Side-chain swaps in a minibinder against an NTF2 family protein

The surface covered by the binder comprised a short stretch of helix, parts of several strands and the neighbouring loops, one of them rich in proline. It belonged to a nuclear transport factor 2 (NTF2) family protein from Xanthomonadales, and the sequence used may represent one domain of that protein. All structures and binding outcomes were computed, with no affinity measurements behind them.

Target sequence: MRDPRAGRIGRQGDDIAFVPRDERLHGRTLEEVAMDRDQANALWKLEERFWLGSADFYAAHLAEHALMVLPPPAGMLDRQATIESIGAGARWRRVSFEARHAVTGSPTTAVLAYMAHAERDAPGSTYRAQCSSTYVHEQGQWRLLLHQQTPTAQTDADKG

Starting binder sequence: SKEVDELLEELVEKFKKEKKKNPDADKEDFILKVIRVLFLNYPIGEVEELKEVKKYIDKLIKEN

Modelled complex:
Amino acid sequence: MRDPRAGRIGRQGDDIAFVPRDERLHGRTLEEVAMDRDQANALWKLEERFWLGSADFYAAHLAEHALMVLPPPAGMLDRQATIESIGAGARWRRVSFEARHAVTGSPTTAVLAYMAHAERDAPGSTYRAQCSSTYVHEQGQWRLLLHQQTPTAQTDADKG
Amino acid sequence: SKEVDELLEELVEKFKKEKKKNPDADKEDFILKVIRVLFLNYPIGEVEELKEVKKYIDKLIKEN
């Protein structure tokens, strides 16, 4: 039995942005991976500022119900716990992002996924993690809703 | 590190003072908050380092 042709349907804004696989294959996937280059660059700059930034930056750019998913034992932090845990002291001096992916499911939702390499000023102090961040556009600006880190230092499978 | 050890000792002393005023102060909640500060602000990024820090905090609390 032949299916009717699935017309282009304006279903942007569905939850495809969290799973950019071929779920919901009827047209929305193509629109969800199309992101303005300037917008993507702005989000990558915001991501870097979250790695390097102070508590003031977090307070201004975290969404109200933001959640940080950090490795145990740090665990899951809400917005208040995150801001309380960011000190004025030494943080990462430098971070770079590899294997970068940026996708959107709607004009107000974007997801970044990447491998982070972070360094401090102290020699030999490096950190690597597989990361994702979900941003929402609210009140004229992008705010971080979800950030997740999975450390990769123990599981470098390409050493072989 | 020496800097992290000094920070931990200072924080534990503050917790012990709070515990005397409020015997219900939750040690595990304190440890979690310290670990989060360390993870977000210091070069403690590996799970094994965080486990050793937790053990050290437990030791400092029990020494009094």

The 64-residue starting binder had no reliably modelled position on the target. Each trial applied swaps to the best design so far, termed the baseline, and was compared with it.

Trial 1. Computationally, the binder carrying isoleucine in place of Val37, histidine in place of Asn41 and phenylalanine in place of Tyr42 bound more favourably than the baseline. Its second helix now had a defined site. Ile37 rested on target Ser85 and Ala88, and Phe42 on target Arg120. His41 lay against target Ile86 and Gly89, hydrogen-bonded to the backbone of Ser85 and Ala90, and bonded to Arg120 through its own backbone. A ring that both packs and hydrogen-bonds plausibly suited this helix end, although no swap was isolated. All three were kept.

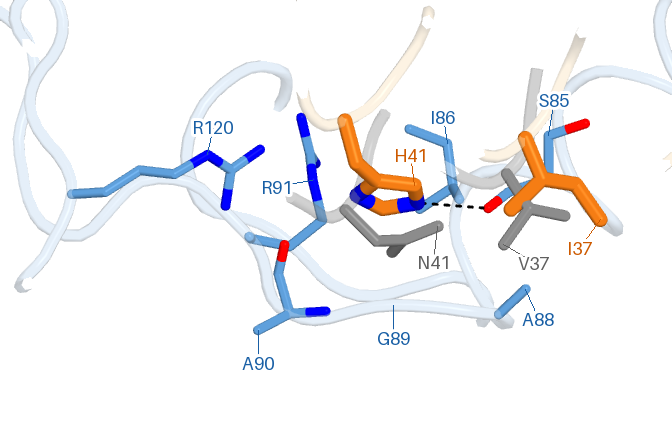
His41 and Ile37 near target Ser85, Ile86, Ala88 and Arg120, with old side chains gray, new ones orange and target residues blue. Each close-up shows one of several predicted models, with close polar atoms joined by dashes; the description keeps to bonds found in a majority of the models.

Trial 2. The variant with lysine in place of Tyr56 was expected to bind more strongly than the baseline. Neither side chain, in the third helix, made lasting contact with the target, but binder Ile44 newly met target Tyr127. The benefit was presumably indirect, and Lys56 was carried forward.

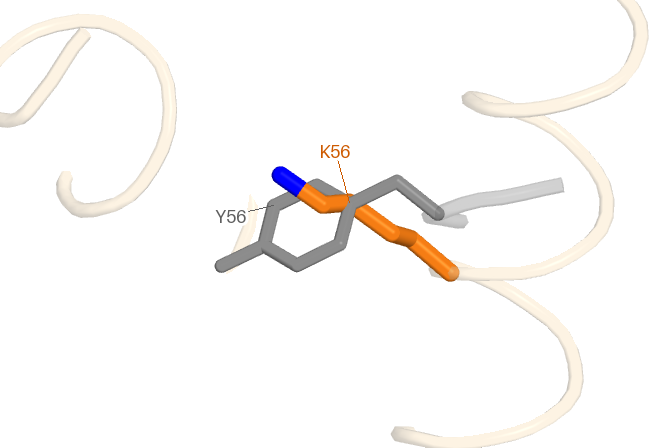
Lysine in place of Tyr56, with no target residue near enough to draw.

Trial 3. With methionine in place of Leu7, asparagine in place of both Lys33 and Ile37, and threonine in place of Pro43, predicted binding became far worse. No dependable complex emerged. In the baseline, Leu7 had grazed target Ala88 and Gly89, Lys33 had formed a salt bridge with target Glu84, and Pro43 had lain against target Trp92 and Tyr127. Polar asparagine probably replaced the nonpolar packing of Ile37 poorly, but any of the swaps could have contributed. None was kept.

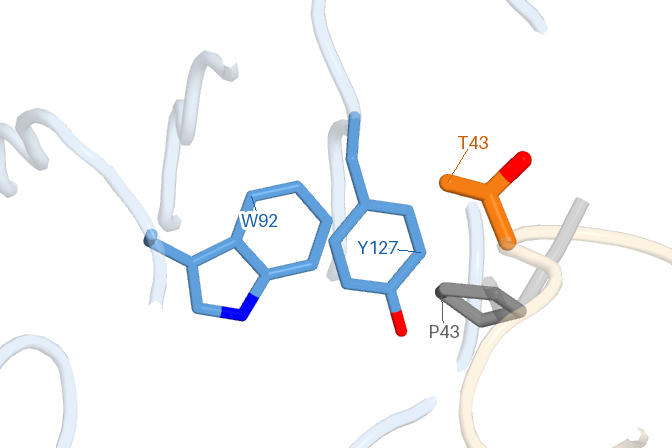
Threonine in place of Pro43, overlaid on the earlier pose beside target Trp92 and Tyr127.

Trial 4. Status of lysine in place of Glu10 with glycine in place of Pro43: predicted affinity greatly improved. Position 10, in the first helix, stayed clear of the target, and Gly43 only brushed target Trp92 and Tyr127. Binder Ile35 and Arg36 gained contact with target Ala74, Arg36 also hydrogen-bonding to its backbone. Binder Phe39 left target Pro73 and Ala74, and the Lys33 salt bridge disappeared. A more flexible loop may have let the helix reseat, although altered charge could also have mattered. Both swaps entered the baseline.

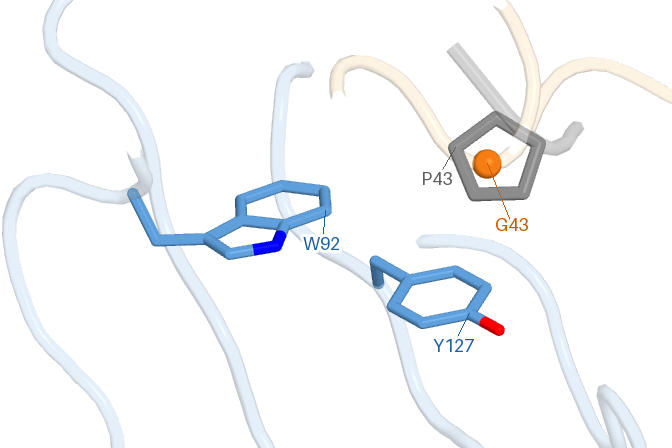
Glycine in place of Pro43, with target Trp92 and Tyr127.

Trial 5. In the computation, the binder carrying glutamate in place of Ile35 and tryptophan in place of Gly43 bound far less favourably than the baseline, and its placement became uncertain. Ile35 had covered target Pro73 and Ala74, which offer a carboxylate no charged partner. Tryptophan may also have crowded the space beside target Trp92 and Tyr127. Both were discarded.

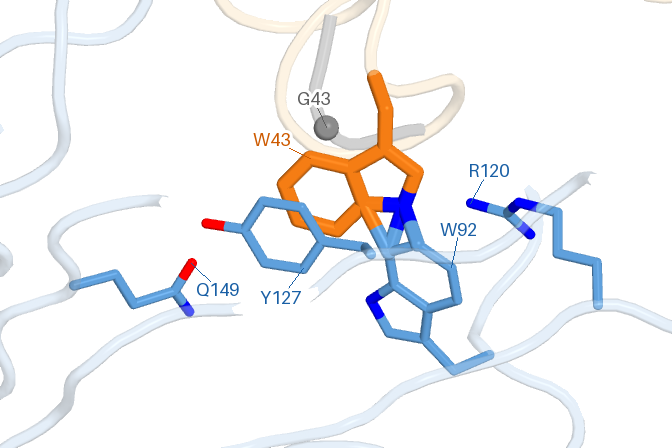
Tryptophan in place of Gly43, with target Trp92, Arg120, Tyr127 and Gln149.

Trial 6. The variant with glutamine in place of Glu3 and phenylalanine in place of Leu40 was predicted to bind much more weakly, and it lacked a credible pose. Glu3 had made no persistent target contact. Leu40, by contrast, had nestled against target Leu70 and Ile86, with its backbone hydrogen-bonded to Trp92. A ring too large for that site seemed the likelier cause, and the baseline stood.

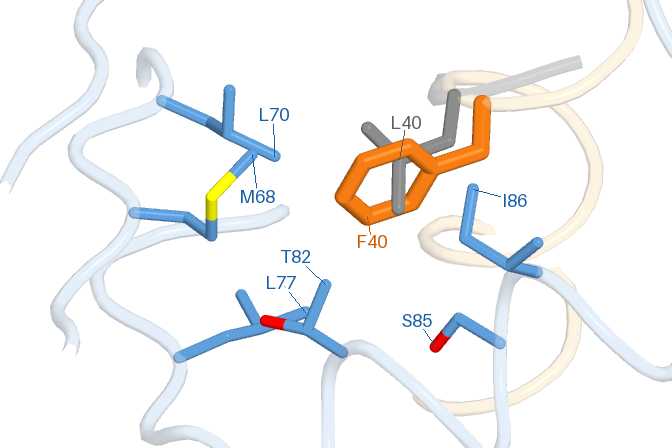
Phenylalanine in place of Leu40, among target Met68, Leu70, Leu77 and Ile86.

Trial 7. With proline in place of both Arg36 and Glu49, serine in place of Gly45 and alanine in place of Val53, modelled binding improved. Arg36 had touched target Ala74 and Leu77 and hydrogen-bonded to the backbone of Ala74 and Met76. Pro36 kept only the Leu77 contact, so those bonds appeared dispensable. Ser45 skimmed target Pro71, Pro72, Pro73 and Pro151, and binder Glu3 came to rest on target Arg120. Positions 49 and 53 remained off the interface. The gain could not be assigned to one swap, and all four were adopted.

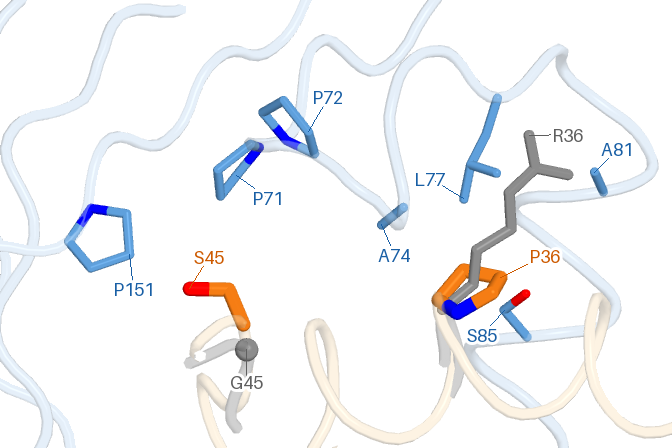
Pro36 and Ser45, with target Pro71, Pro72, Ala74, Leu77 and Pro151.

Trial 8. Status of phenylalanine in place of Leu40, asparagine in place of His41, valine in place of Phe42 and tryptophan in place of Gly43: computed affinity sharply diminished. The binder had no well-defined site. The swaps removed both the leucine that fitted against target Leu70 and Ile86 and the histidine that bonded to the backbone of target Ser85, Ile86 and Ala90. Valine also offered target Arg120 less surface. These effects were inseparable, and the variant was dropped.

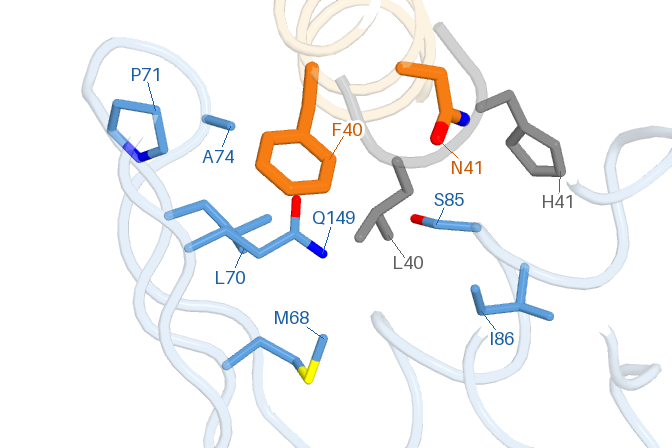
Phe40 and Asn41, overlaid on the earlier pose near target Met68, Leu70, Ser85 and Ile86.

Trial 9. Computationally, the binder carrying phenylalanine in place of Asp5, serine in place of Asp26 and lysine in place of Glu52 bound comparably to the baseline. None of the original residues had engaged the target, and only Lys52 now grazed it, at Lys159 and Gly160. Binder Ile44 reached target Ala157, while binder Glu46 and Pro49 reached Asp158. Contacts with this C-terminal tail apparently added little, and the swaps were not retained.

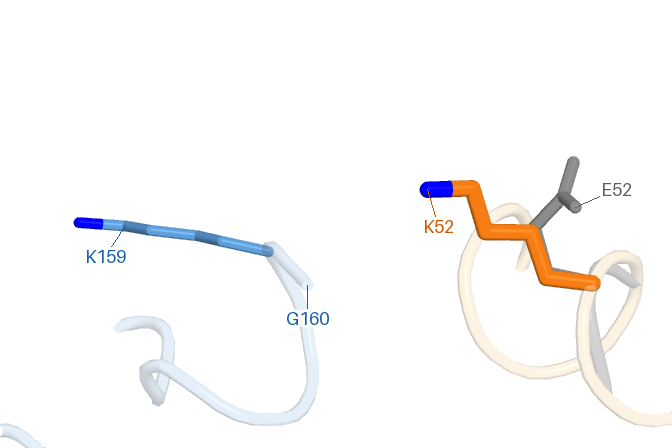
Lysine in place of Glu52, with target Lys159 and Gly160.

Trial 10. The variant with methionine in place of Leu40 was expected to bind more weakly than the baseline. Met40 preserved the packing on target Leu70 and Ile86 and the backbone bond to Trp92, while binder Glu3 no longer lay on target Arg120. As the only swap, it showed a predicted preference for leucine, perhaps because a branched, less flexible side chain fitted the site better. Leu40 stayed.

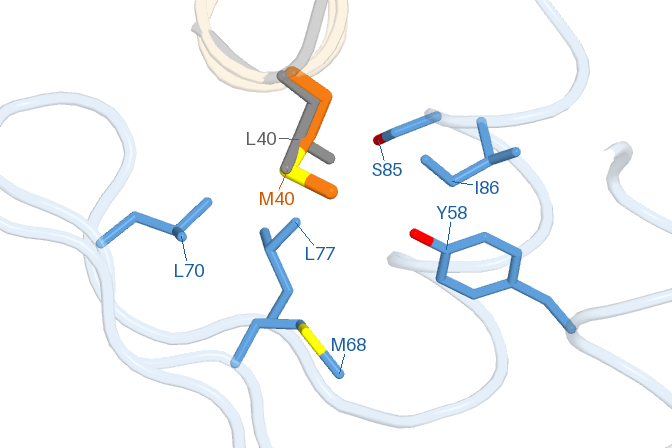
Methionine in place of Leu40, among target Tyr58, Met68, Leu70, Leu77 and Ile86.

Trial 11. With asparagine in place of His41, proline in place of both Phe42 and Gly43, and threonine in place of Ser45, predicted binding fell steeply. The complex could not be modelled reliably. Positions 43 and 45 had made only glancing contacts, so the rings lost from beside target Ile86 and Arg120 were the stronger suspects. Consecutive prolines may also have distorted the end of the binder helix. The baseline was unchanged.

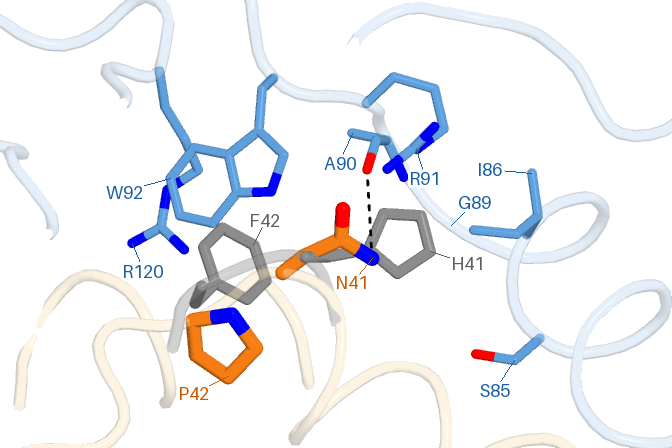
Asn41 and Pro42, with target Ser85, Ile86, Ala90, Trp92 and Arg120.

Trial 12. Status of glutamate in place of Leu32: predicted affinity about the same. Although in the second helix, neither residue held any contact with the target, which probably explained why a charge was tolerated. Binder Glu3 again lost its packing on target Arg120, suggesting that this loss alone had not caused the decline in trial 10. The swap was not kept.

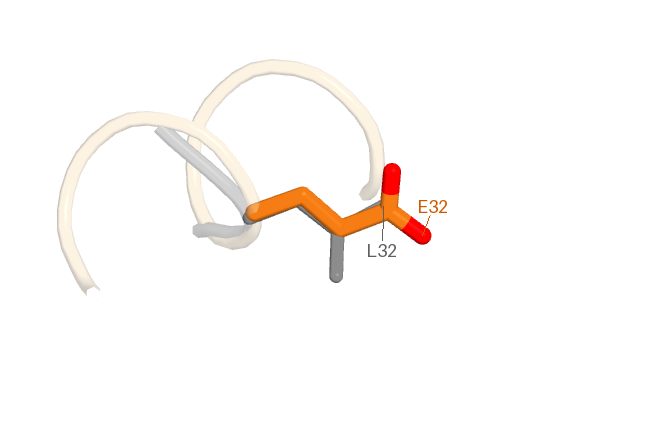
Glutamate in place of Leu32, with no target residue within drawing range.

Trial 13. In the model, the binder carrying methionine in place of Phe39 bound about as well as the baseline. Phe39 had lain against target Leu70, Pro71, Gln149 and Pro151. Met39 gave up Gln149, kept the others and added Ala74 and Tyr127. This site seemed to accept nonpolar bulk with or without a ring. Phe39 remained.

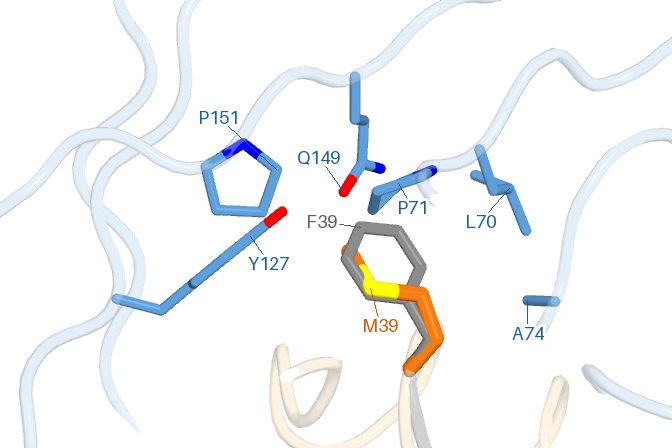
Methionine in place of Phe39, with target Leu70, Pro71, Ala74, Tyr127 and Pro151.

Trial 14. The variant with tyrosine in place of Ile37 and tryptophan in place of His41 was predicted to bind far more weakly, with no trustworthy pose. Both original residues had sat close against the target segment from Ser85 to Ala90. Larger rings may not have fitted there, and tryptophan could hardly have reproduced the hydrogen-bond geometry of histidine. Neither was adopted.

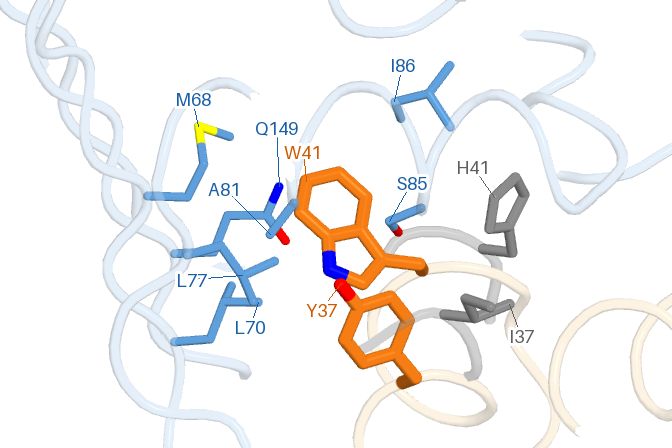
Trp41 and Tyr37, with target Met68, Leu70, Leu77, Ser85 and Ile86.

Trial 15. With lysine in place of Glu52 and glycine in place of Asn64, computed binding stayed roughly where it was. Lys52 gained a faint contact with target Gly160, and the binder's last residue remained away from the target. As in trial 9, reaching the tail brought no evident benefit, and the baseline was retained.

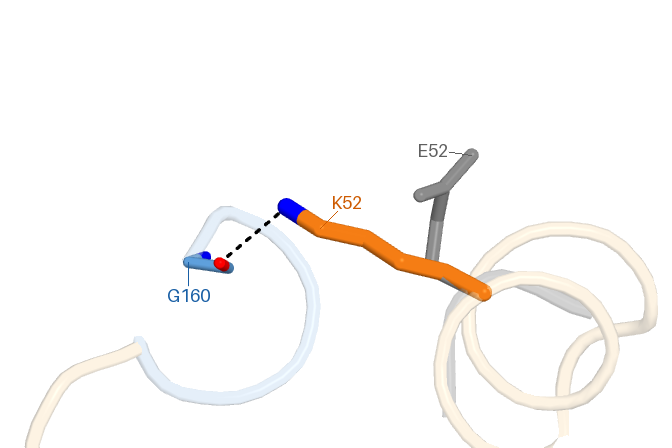
Lysine in place of Glu52, beside target Gly160.

Trial 16. Status of proline in place of Glu3, valine in place of Ile37 and tyrosine in place of Phe42: predicted affinity diminished. Pro3 gave up the packing and salt bridge that Glu3 had made with target Arg120, although it also removed a like charge near target Asp121. Val37 and Tyr42, both starting residues, kept the same partners as Ile37 and Phe42. The lost ion pair or the smaller surface of valine may have been responsible. The swaps were set aside.

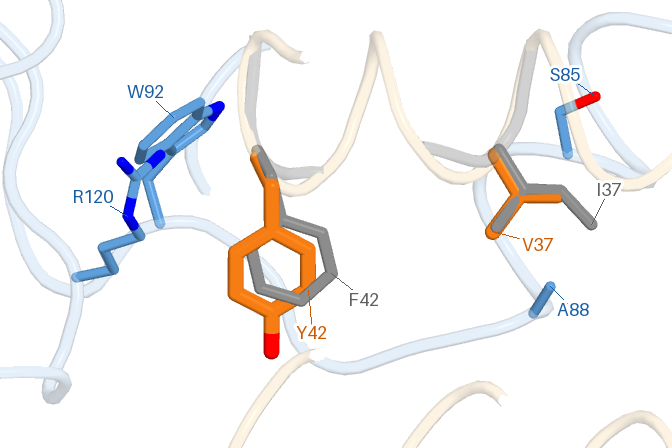
Val37 and Tyr42, with target Ser85, Ala88, Trp92 and Arg120.

Trial 17. Computationally, the binder carrying tyrosine in place of Leu7, aspartate in place of Leu40, glycine in place of Phe42 and lysine in place of Leu50 bound far less favourably than the baseline. No convincing complex was obtained. Charges replaced the leucines that had covered target Leu70 and Ile86 (Leu40) and Pro73 (Leu50), which probably disfavoured burial. Glycine left no side chain to meet target Arg120, and tyrosine added bulk near target Ala88 and Gly89. None was carried forward.

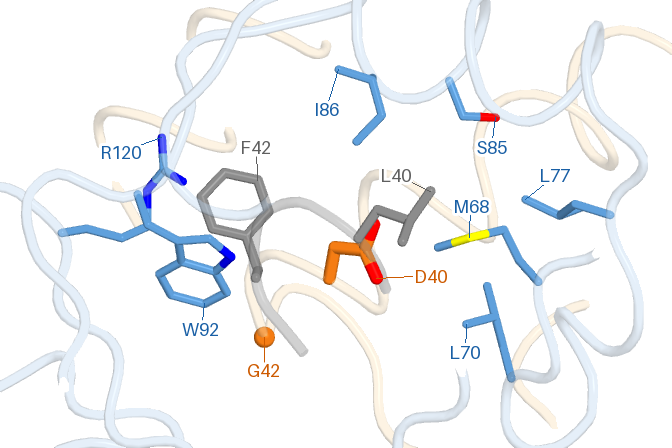
Asp40 and Gly42, overlaid on the earlier pose near target Leu70, Ile86, Trp92 and Arg120.

The best design overall was that of trial 7, which combined the swaps of trials 1, 2, 4 and 7. It was predicted to bind far better than the starting binder, through a confidently modelled interface.

Final binder sequence: SKEVDELLEKLVEKFKKEKKKNPDADKEDFILKVIPILFLHFGISEVEPLKEAKKKIDKLIKEN

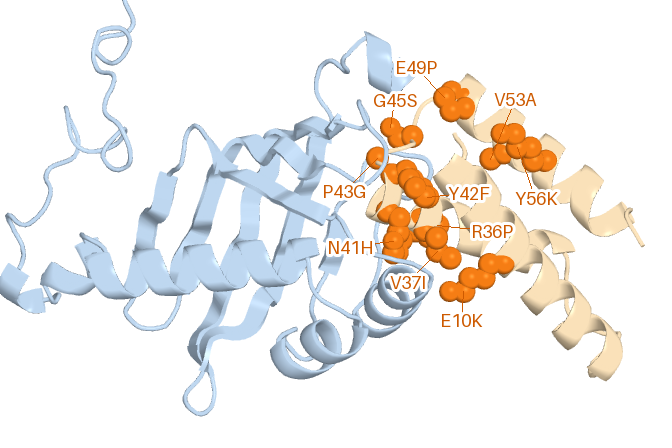
The final complex, with the target pale blue, the binder pale orange and side chains differing from the start as orange spheres.

The predictions favoured a largely nonpolar second helix as the centre of the binder's interface. Position 40 preferred leucine against target Leu70 and Ile86, even over methionine. Histidine at 41 supplied hydrogen bonds to the target backbone at Ser85, Ile86 and Ala90, and position 39 accepted phenylalanine or methionine against target Leu70, Pro71 and Pro151. Around these, the favoured binder placed Ile35 and Leu50 on target Pro73, Pro36 on Leu77, Ile37 on Ser85 and Ala88, and Phe42 and Glu3 on Arg120, with glycine at loop position 43.

The predictions disfavoured variants with charge at binder positions 35, 40 or 50, larger aromatic rings at 37, 40, 41 or 43, or asparagine at 37 or 41. These came from combined swaps, so each individual caution remained an inference. Added contacts with the target's tail brought no predicted gain, whereas lysine at 56 did so from outside the interface.